# Antibody Fv substitutions against a Eubacteriales transporter

The target is a transporter from Eubacteriales, possibly a single domain of it: MFFYNNQLPPGPPPSYIPKKSKGPELKAIDPGAIRFCRYKFTYIWLENGRSFWVWLIFVGRNSIAGYKWIRGRWRFWGTDIRNIDSFYC

The starting Fv, numbered sequentially along each chain: VH: EVQLLESGGGLVQPGGSLRLSCAASGFYFNLAAMSWVRQAPGKGLEWVSAISALTSITYYADSVKGRFTISRDNSKNTLYLQMNSLRAEDTAVYYCVKMGFSFSGDDDSDYASWGRGTTVTVSS VL: QSVLTQPPSVSEAPGQRVTIACSGSSSNIGADFVSWYQQLPGKAPTLLIYYDDERPSGVSDRFSGSKSGTSASLAISGLQSEDEADYYCAAQDYSLKELVFGGGTKVTVL

Structure prediction before any mutation:
């Protein structure tokens, strides 16, 4: 990502990966519920089966954005909310 | 699909000014970092300026600091480059570049898309 | 005088493999991901490789990227006439606070 800003995460994400099947923190029925994960480490499961830690800074009507953890670095990232299967924060 | 269309290039005398525009579509404009990259005739790529997503923090190559100003209007999905005190060495094709992911669904593709460019010629 | 150093040109016969080196420093390639761009004659650049070694959708697996220390490399296998283009490496430089490009490498298919 081209040049970060002063909204970078406070540090690396948690070292664990949450269990998707062990009790969801939030129901996936309400896409707006993800707004409570803004400025938190959030684990995202996408509909395509991919999953990863992010630090969310933006939650809009149709999209979210923030930083994705990629090989020891935070890179700016976002997606359409319809791509999200579930999340944990 | 991402579409980027630059405009505002032309012929200008040294010391003059030009404002470039880039009309963007096919992605959430406010969520993309945007950049200007230029290429002088027969030469390589040279980064000029960038503006971050959301926070609109601006960055400039040393060669243009104090003379060029990057800005964006998220309500119009448009990126701008105000170029003042133009010099012969500013002669180039100027590309609008969407930096980072495409927002095409699965966004593991953190990638750039380039416009076709607009030509700036600074000549006396 | 590009911040990243590339050979000016490389050439090889069809079907062969070429590699393009990109040499930088600890403030750029050693500190950040490398991207590669392809510029076909008379066209705008297009992204070929990002995150050192990832390909965007639609880019052939004949293209591969790698990085070691402060050097990166682009490899083109099964070289074809449509691969004739200029190729540029790019990275952020944390000392300059700029995006920096290599000088470009012209690939010629013999």
């Amino acid at each position: 990502m081209f040049f970060y800003n002063n909204q970078l995460p406070p540090g690396p994400p948690p070292s664990y990966i949450p269990k998707k099947s062990k009790g969801p923190e939030l129901k996936a029925i309400d896409p707006g519920a993800i707004r409570f994960c803004r400025y938190k480490f959030t684990y995202i499961w996408l509909e395509n089966g991919r999953s990863f830690w992010v630090w969310l800074i933006f939650v809009g009507r149709n999209s979210i954005a923030g930083y994705k953890w990629i090989r020891g670095r935070w890179r700016f990232w976002g997606t359409d909310i319809r791509n999200i299967d579930s999340f944990y924060c | 699909e991402v579409q980027l269309l630059e405009s505002g290039g032309g012929l200008v005398q040294p010391g003059g000014s030009l404002r470039l525009s880039c009309a963007a579509s096919g992605f959430y404009f406010n969520l993309a970092a945007m950049s200007w990259v230029r290429q002088a005739p027969g030469k390589g790529l040279e980064w000029v300026s960038a503006i971050s997503a959301l926070t609109s923090i601006t960055y400039y190559a040393d060669s243009v600091k104090g003379r060029f100003t990057i800005s964006r209007d998220n309500s119009k999905n448009t990126l701008y480059l105000q170029m003042n005190s133009l010099r012969a060495e500013d002669t180039a094709v100027y590309y609008c570049v969407k930096m980072g992911f495409s927002f095409s669904g699965d966004d593991d593709s953190d990638y750039a898309s380039w416009g076709r460019g607009t030509t700036v010629t600074v000549s006396s | 005088q590009s911040v990243l150093t590339q050979p000016p040109s490389v050439s090889e016969a069809p079907g062969q493999r070429v590699t393009i080196a990109c040499s930088g420093s600890s403030s750029n390639i050693g500190a950040d991901f490398v991207s590669w761009y392809q510029q076909l004659p008379g066209k705008a650049p297009t992204l070929l490789i990002y995150y050192d070694d990832e390909r965007p959708s639609g880019v052939s697996d004949r293209f591969s990227g790698s990085k070691s220390g402060t050097s990166a490399s682009l490899a083109i296998s099964g070289l074809q006439s449509e691969d004739e283009a200029d190729y540029y490496c790019a990275a952020q430089d944390y000392s300059l606070k700029e995006l920096v490009f290599g000088g470009g490498t012209k690939v010629t298919v013999l």

None of these binders was made or tested; all structures and binding effects are predictions.

## Heavy CDR3 and CDR2

The first candidate is heavy Phe101Leu, in CDR3, and its predicted interaction with the target is essentially unaffected. Phenylalanine rests against the target's Trp77 and Gly78; leucine keeps both and adds Phe76. A hydrophobic side chain seems sufficient in this pose, aromatic or not. The starting design stays.

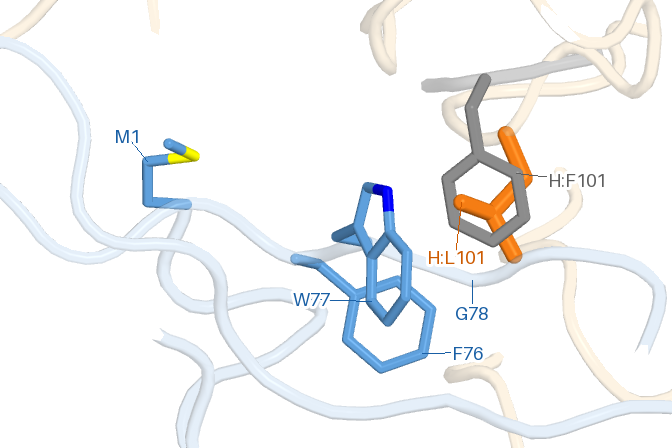
Heavy Phe101Leu, with the old side chain gray, the new one orange, and target Met1, Phe76, Trp77 and Gly78 blue. In every panel, a dashed line is a polar contact in that particular model; the text follows the consensus of the predictions, so the two can differ.

Introduced into the same loop, heavy Asp107Leu improves predicted binding. Aspartate hydrogen-bonds to target Trp77 and lies against Thr79, whereas leucine makes no lasting contact. The pose shifts: heavy Ala33 gains a backbone hydrogen bond to target Tyr4, heavy Ser102 pairs with the backbone of target Phe76, and light Asp32 loses its salt bridge to target Arg75. The benefit probably comes from this repositioning, and the candidate becomes the best design so far.

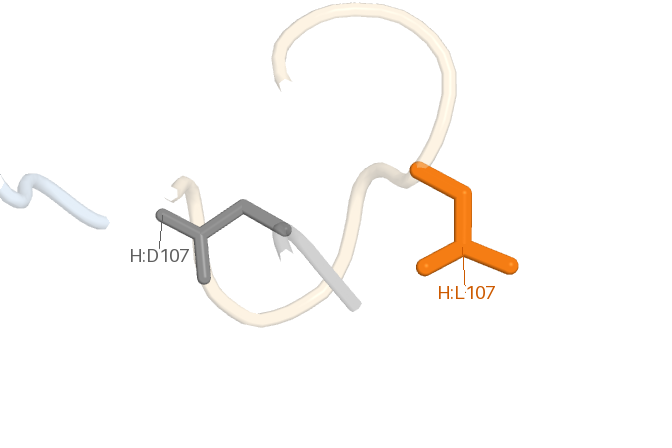
Heavy Asp107Leu, with the old binder overlaid on the new pose and no target residue near enough to draw.

Heavy Ser52Gly/Phe101Asn appears strongly detrimental to predicted binding. In CDR2, serine grazes target Phe3 and Asn6, and glycine only Phe3. Asparagine occupies the phenylalanine's place against target Tyr4 and Phe76, while heavy Ser104 loses its hydrogen bonds to target Trp77, Gly78 and Thr79. A polar amide may suit those aromatic neighbors poorly, but either substitution could be responsible. Neither is kept.

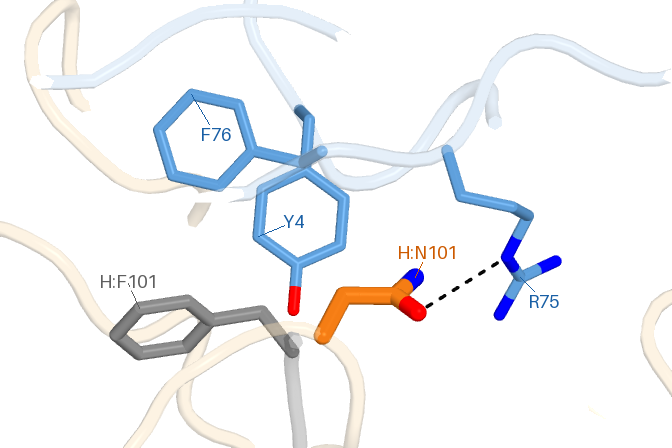
Heavy Phe101Asn beside target Tyr4, Arg75 and Phe76.

With heavy Ser52Thr, the modelled interaction suffers. Threonine loses serine's faint contacts with target Phe3 and Asn6, the pose moves, and heavy Ala33 and Ala53 both leave target Tyr4. The extra methyl group may be hard to accommodate, so serine stays.

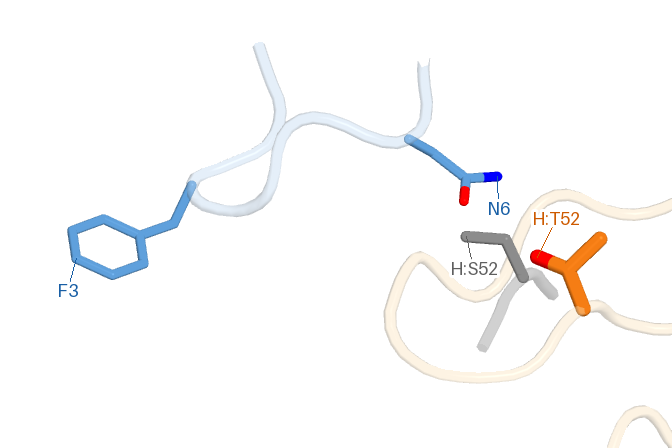
Heavy Ser52Thr near target Phe3 and Asn6.

## Light CDR3 and the target's N-terminus

Introducing light Gln92Glu/Glu98Ala improves computed binding. Gln92 lies against the target's first three residues and hydrogen-bonds to the backbone of Met1 and Phe2; glutamate extends that bonding to Phe3. A carboxylate is a good acceptor for a run of backbone NH groups. At light 98, glutamate brushes target Phe2 and Phe3, and alanine only Phe3. Removing that charge may make a nearby Glu92 easier to accommodate, though the two effects cannot be separated. Despite losing two heavy-chain contacts with target Phe76, this becomes the best design so far, carrying both substitutions alongside heavy Leu107.

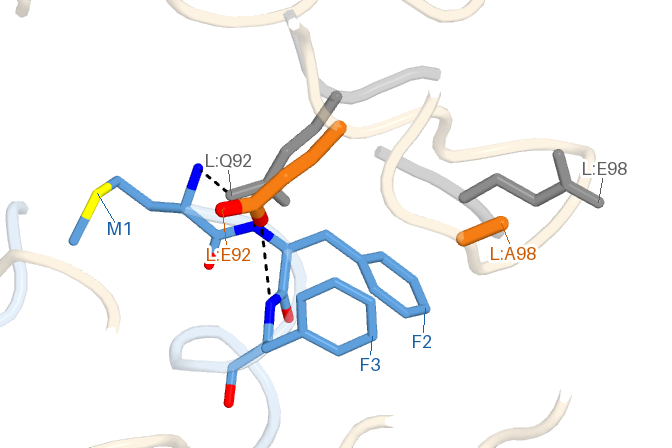
Light Gln92Glu/Glu98Ala with target Met1, Phe2 and Phe3.

## Around the heavy-chain loops

Heavy Asn30Phe, in CDR1, appears detrimental to predicted binding. Asparagine hardly reaches target Phe58, and the new ring packs against it. However, heavy Leu31 loses Phe58 and heavy Tyr28 loses target Asn62, so the added contact seems to come at its neighbors' expense. Asparagine stays.

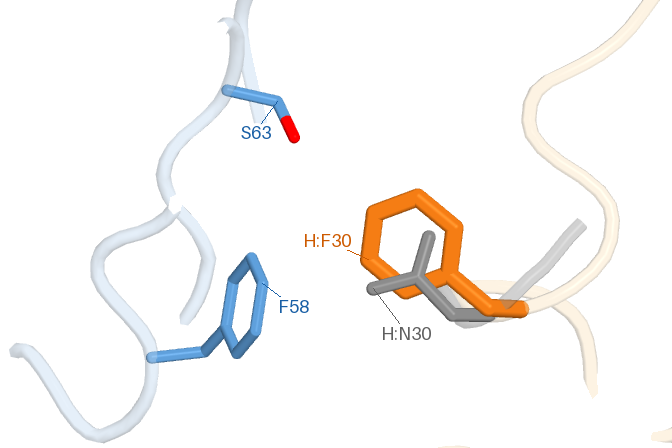
Heavy Asn30Phe near target Phe58 and Ser63.

The predicted interaction between the target and the heavy Thr55Asp variant suffers. This CDR2 threonine sits against target Gln7, whereas aspartate only skims Asn6. Heavy Ile57 also loses target Asn6, and light Glu92 loses its bond to the target's Phe3 backbone. The charge is probably a poor trade for threonine's packing beside this uncharged loop, and it is dropped.

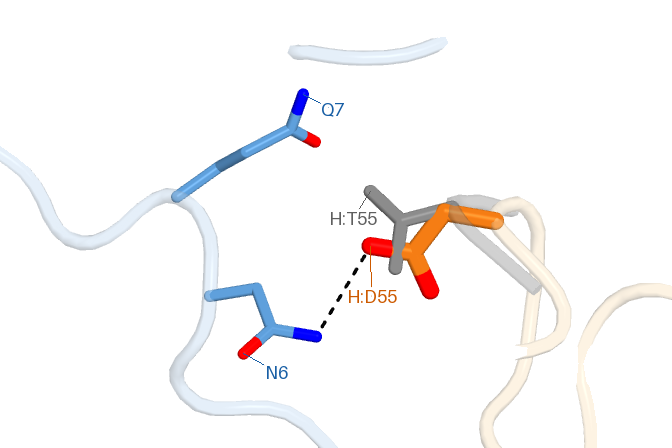
Heavy Thr55Asp beside target Asn6 and Gln7.

Introduced together in CDR3, heavy Met99Tyr/Asp110Glu impair modelled binding. Met99 contacts target Phe3 and makes a backbone hydrogen bond to Tyr4; tyrosine holds neither. Glu110 forms a salt bridge with target Arg75, where aspartate had no stable contact. The pose shifts, and heavy Ala33 and Phe101 lose their interactions with target Tyr4 too. The salt bridge apparently cannot compensate, and the pair is set aside.

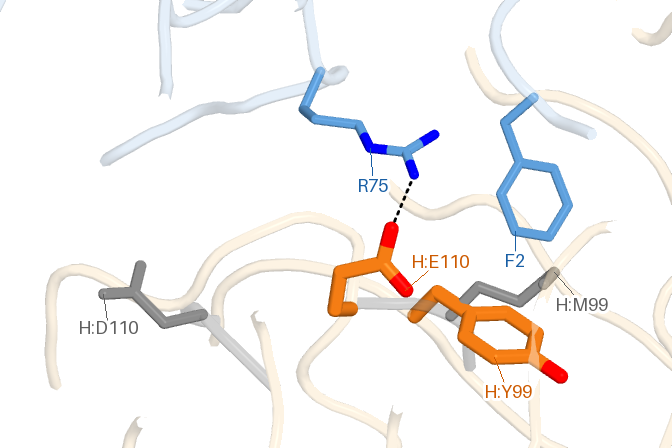
Heavy Met99Tyr/Asp110Glu with target Phe2 and Arg75, the old binder overlaid on the new pose.

## Light CDR3 beside target Phe2

Light Tyr94Leu appears inconsequential for predicted binding. Tyrosine packs against target Phe2 and hydrogen-bonds to its backbone and to Asn5. Leucine keeps only the packing, suggesting that hydrophobic contact matters more here than those bonds. With no clear gain, tyrosine stays.

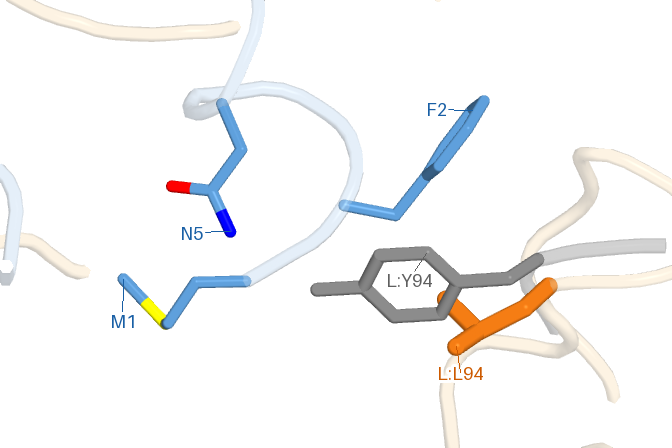
Light Tyr94Leu with target Met1, Phe2 and Asn5.

## Heavy-chain contacts with the target's aromatic residues

With heavy Leu54Met/Gly100Asn, the computed interaction suffers badly. Methionine keeps leucine's CDR2 contacts with target Ile57, Phe58 and Phe76. In CDR3, glycine lightly touches target Met1 and Tyr4, while asparagine grazes Arg75 instead. Heavy Thr55 loses target Gln7, and light Lys67 comes near the like-charged target Arg73. The loop may need glycine's small size or flexibility, but neither substitution is tried alone, and neither is kept.

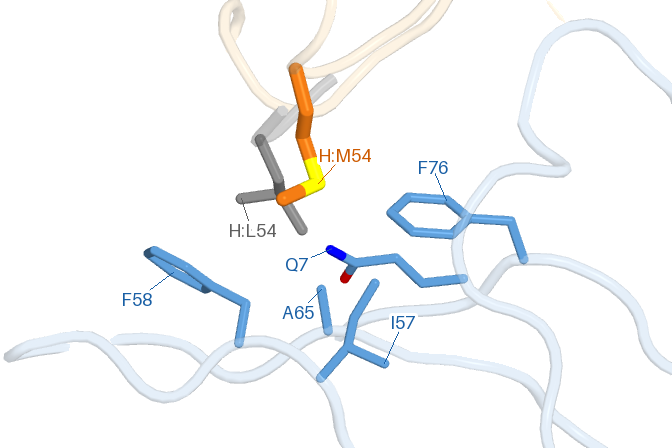
Heavy Leu54Met among target Gln7, Ile57, Phe58, Ala65 and Phe76.

Introducing heavy Ala50Phe, in CDR2, greatly impairs predicted binding. Both side chains contact target Phe3, but with the ring the pose shifts. Heavy Ala33 loses target Tyr4, which heavy Ser52 and Ala53 engage instead, and heavy Thr55 loses target Gln7. Alanine probably leaves room that the target's own ring needs, and it stays.

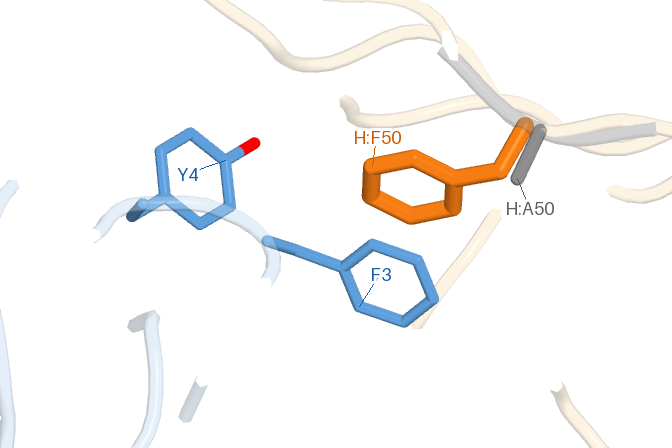
Heavy Ala50Phe with target Phe3 and Tyr4, the old binder overlaid on the new pose.

Heavy Ala33Met, in CDR1, appears highly detrimental to modelled binding. Alanine fits against target Phe3 and Tyr4, with its backbone bonded to Tyr4. Methionine keeps only Phe3, and in the altered pose heavy Ala53 loses target Tyr4 and heavy Met99 loses target Phe3. The longer side chain likely blocks a close approach, and is not retained.

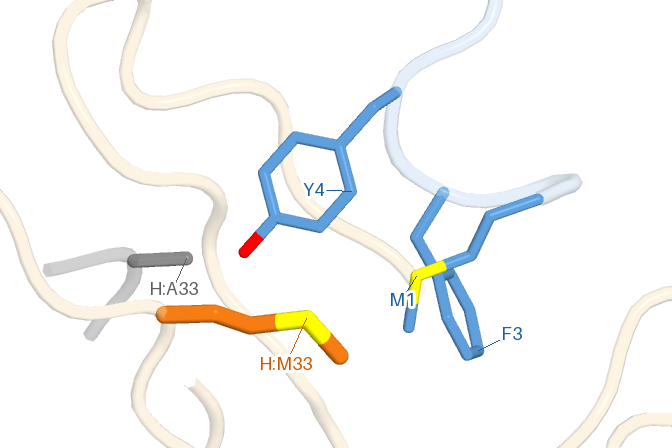
Heavy Ala33Met beside target Met1, Phe3 and Tyr4.

The predicted interaction with the heavy Ala33Ile/Ser52Thr variant suffers severely. Isoleucine contacts target Tyr4 and Phe76 but lacks alanine's Phe3 contact and backbone bond. Threonine presses on target Phe3, which serine only brushed. The pose moves, and heavy Met99 also loses its bond to target Tyr4. Ser52Thr is already unfavorable alone, though the result again fits a need for a small residue at heavy 33. Both are discarded.

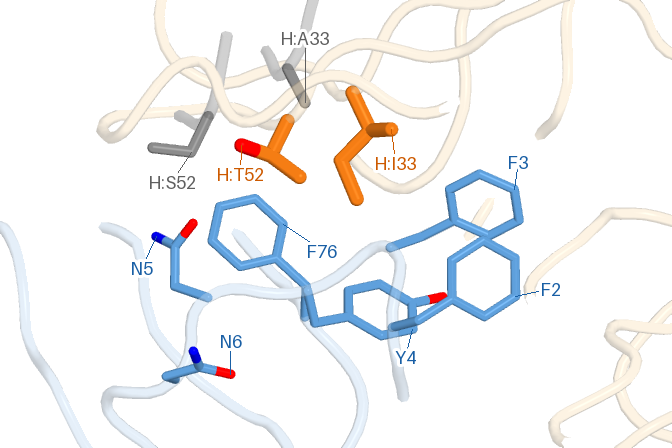
Heavy Ala33Ile/Ser52Thr with target Phe2 through Asn6 and Phe76.

## The target's Asn6–Gln7 loop and Gly78–Thr79 strand

Introduced together, heavy Thr55Asp and light Leu99Asp sharply impair computed binding. Asp55 exchanges threonine's packing on target Gln7 for glancing contact with Asn6 and Gln7. In light CDR3, leucine and aspartate both just reach target Phe3, while heavy Ala33 and Ala53 lose interactions with target Tyr4. Thr55Asp alone costs less, suggesting that a charge at light 99, beside the hydrophobic ring, adds to the penalty. Neither is carried forward.

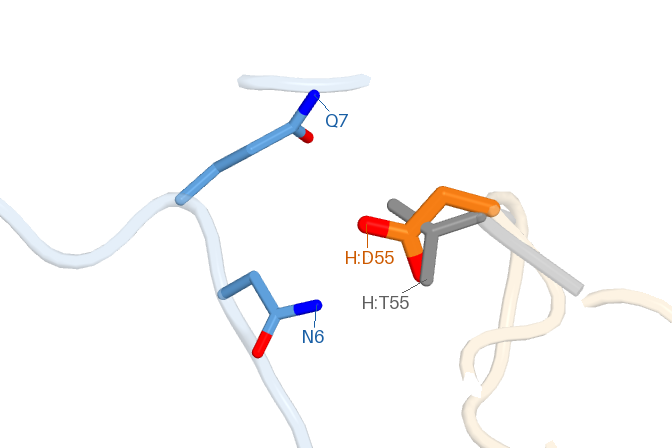
Heavy Thr55Asp near target Asn6 and Gln7.

Heavy Phe103Met, in CDR3, appears very detrimental to predicted binding. Phenylalanine covers target Gly78 and Thr79, methionine only Thr79. Heavy Ser102 loses its backbone pairing with target Gly78, and heavy Thr55 and Ile57 lose the target's Gln7 and Asn6. A flat ring can lie close over glycine and may steady the loop better than a flexible chain. Phenylalanine stays.

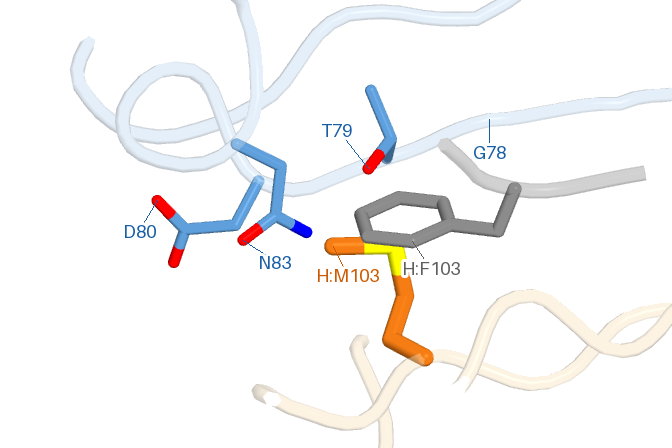
Heavy Phe103Met with target Gly78, Thr79, Asp80 and Asn83, the old binder overlaid on the new pose.

With heavy Ile57Val, in CDR2, the modelled interaction is about the same. Isoleucine rests on target Asn6, which the shorter valine scarcely reaches, so this contact seems to contribute little. Isoleucine stays.

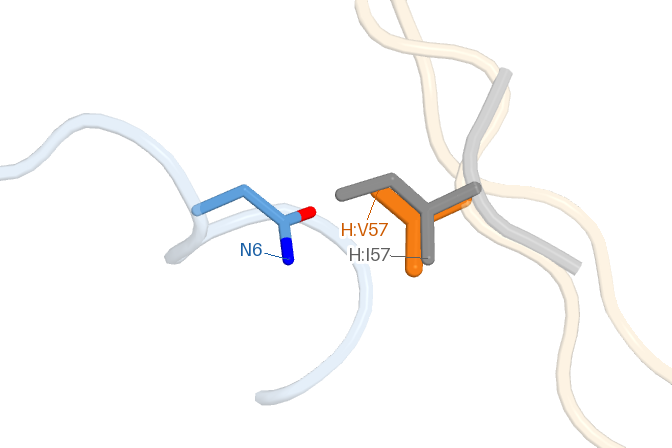
Heavy Ile57Val beside target Asn6.

## The complex and the target's preferences

The best design overall carries heavy Asp107Leu and light Gln92Glu/Glu98Ala. It is predicted to bind far better than the starting Fv, with a confidently modelled interface.

Its sequence: VH: EVQLLESGGGLVQPGGSLRLSCAASGFYFNLAAMSWVRQAPGKGLEWVSAISALTSITYYADSVKGRFTISRDNSKNTLYLQMNSLRAEDTAVYYCVKMGFSFSGDLDSDYASWGRGTTVTVSS VL: QSVLTQPPSVSEAPGQRVTIACSGSSSNIGADFVSWYQQLPGKAPTLLIYYDDERPSGVSDRFSGSKSGTSASLAISGLQSEDEADYYCAAEDYSLKALVFGGGTKVTVL

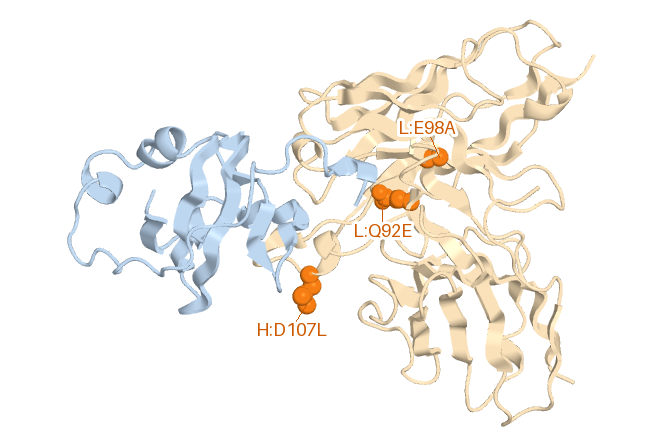
The whole final complex, with the target pale blue, the binder pale orange, and side chains that differ from the start as orange spheres.

The predictions favor a close fit around the target's Met1–Tyr4. Small residues at heavy 33 and 50 leave room for target Phe3, heavy Ala33 and Met99 make backbone bonds to target Tyr4, and heavy Ser52 is preferred to threonine. Light Glu92, paired with Ala98, supplies an acceptor for the target's N-terminal backbone. Light 94 can meet target Phe2 with tyrosine or leucine.

Along the target's Phe76–Thr79 strand, the models favor hydrophobic packing from heavy 101, a ring at heavy 103, and hydrogen bonds from heavy Ser102 and Ser104. Leucine is preferred to aspartate at heavy 107, apparently through its effect on the pose. Hydrophobic heavy Leu31 and Leu54 cover the patch around target Phe58, and heavy Thr55 meets target Gln7.

The predictions argue against bulk at heavy 30, 33 and 50, and against aspartate at heavy 55 and probably light 99. They also discourage adding a salt bridge or an aromatic contact at the cost of existing ones: every candidate that loses the backbone bond from heavy 33 to target Tyr4 is predicted to bind less well.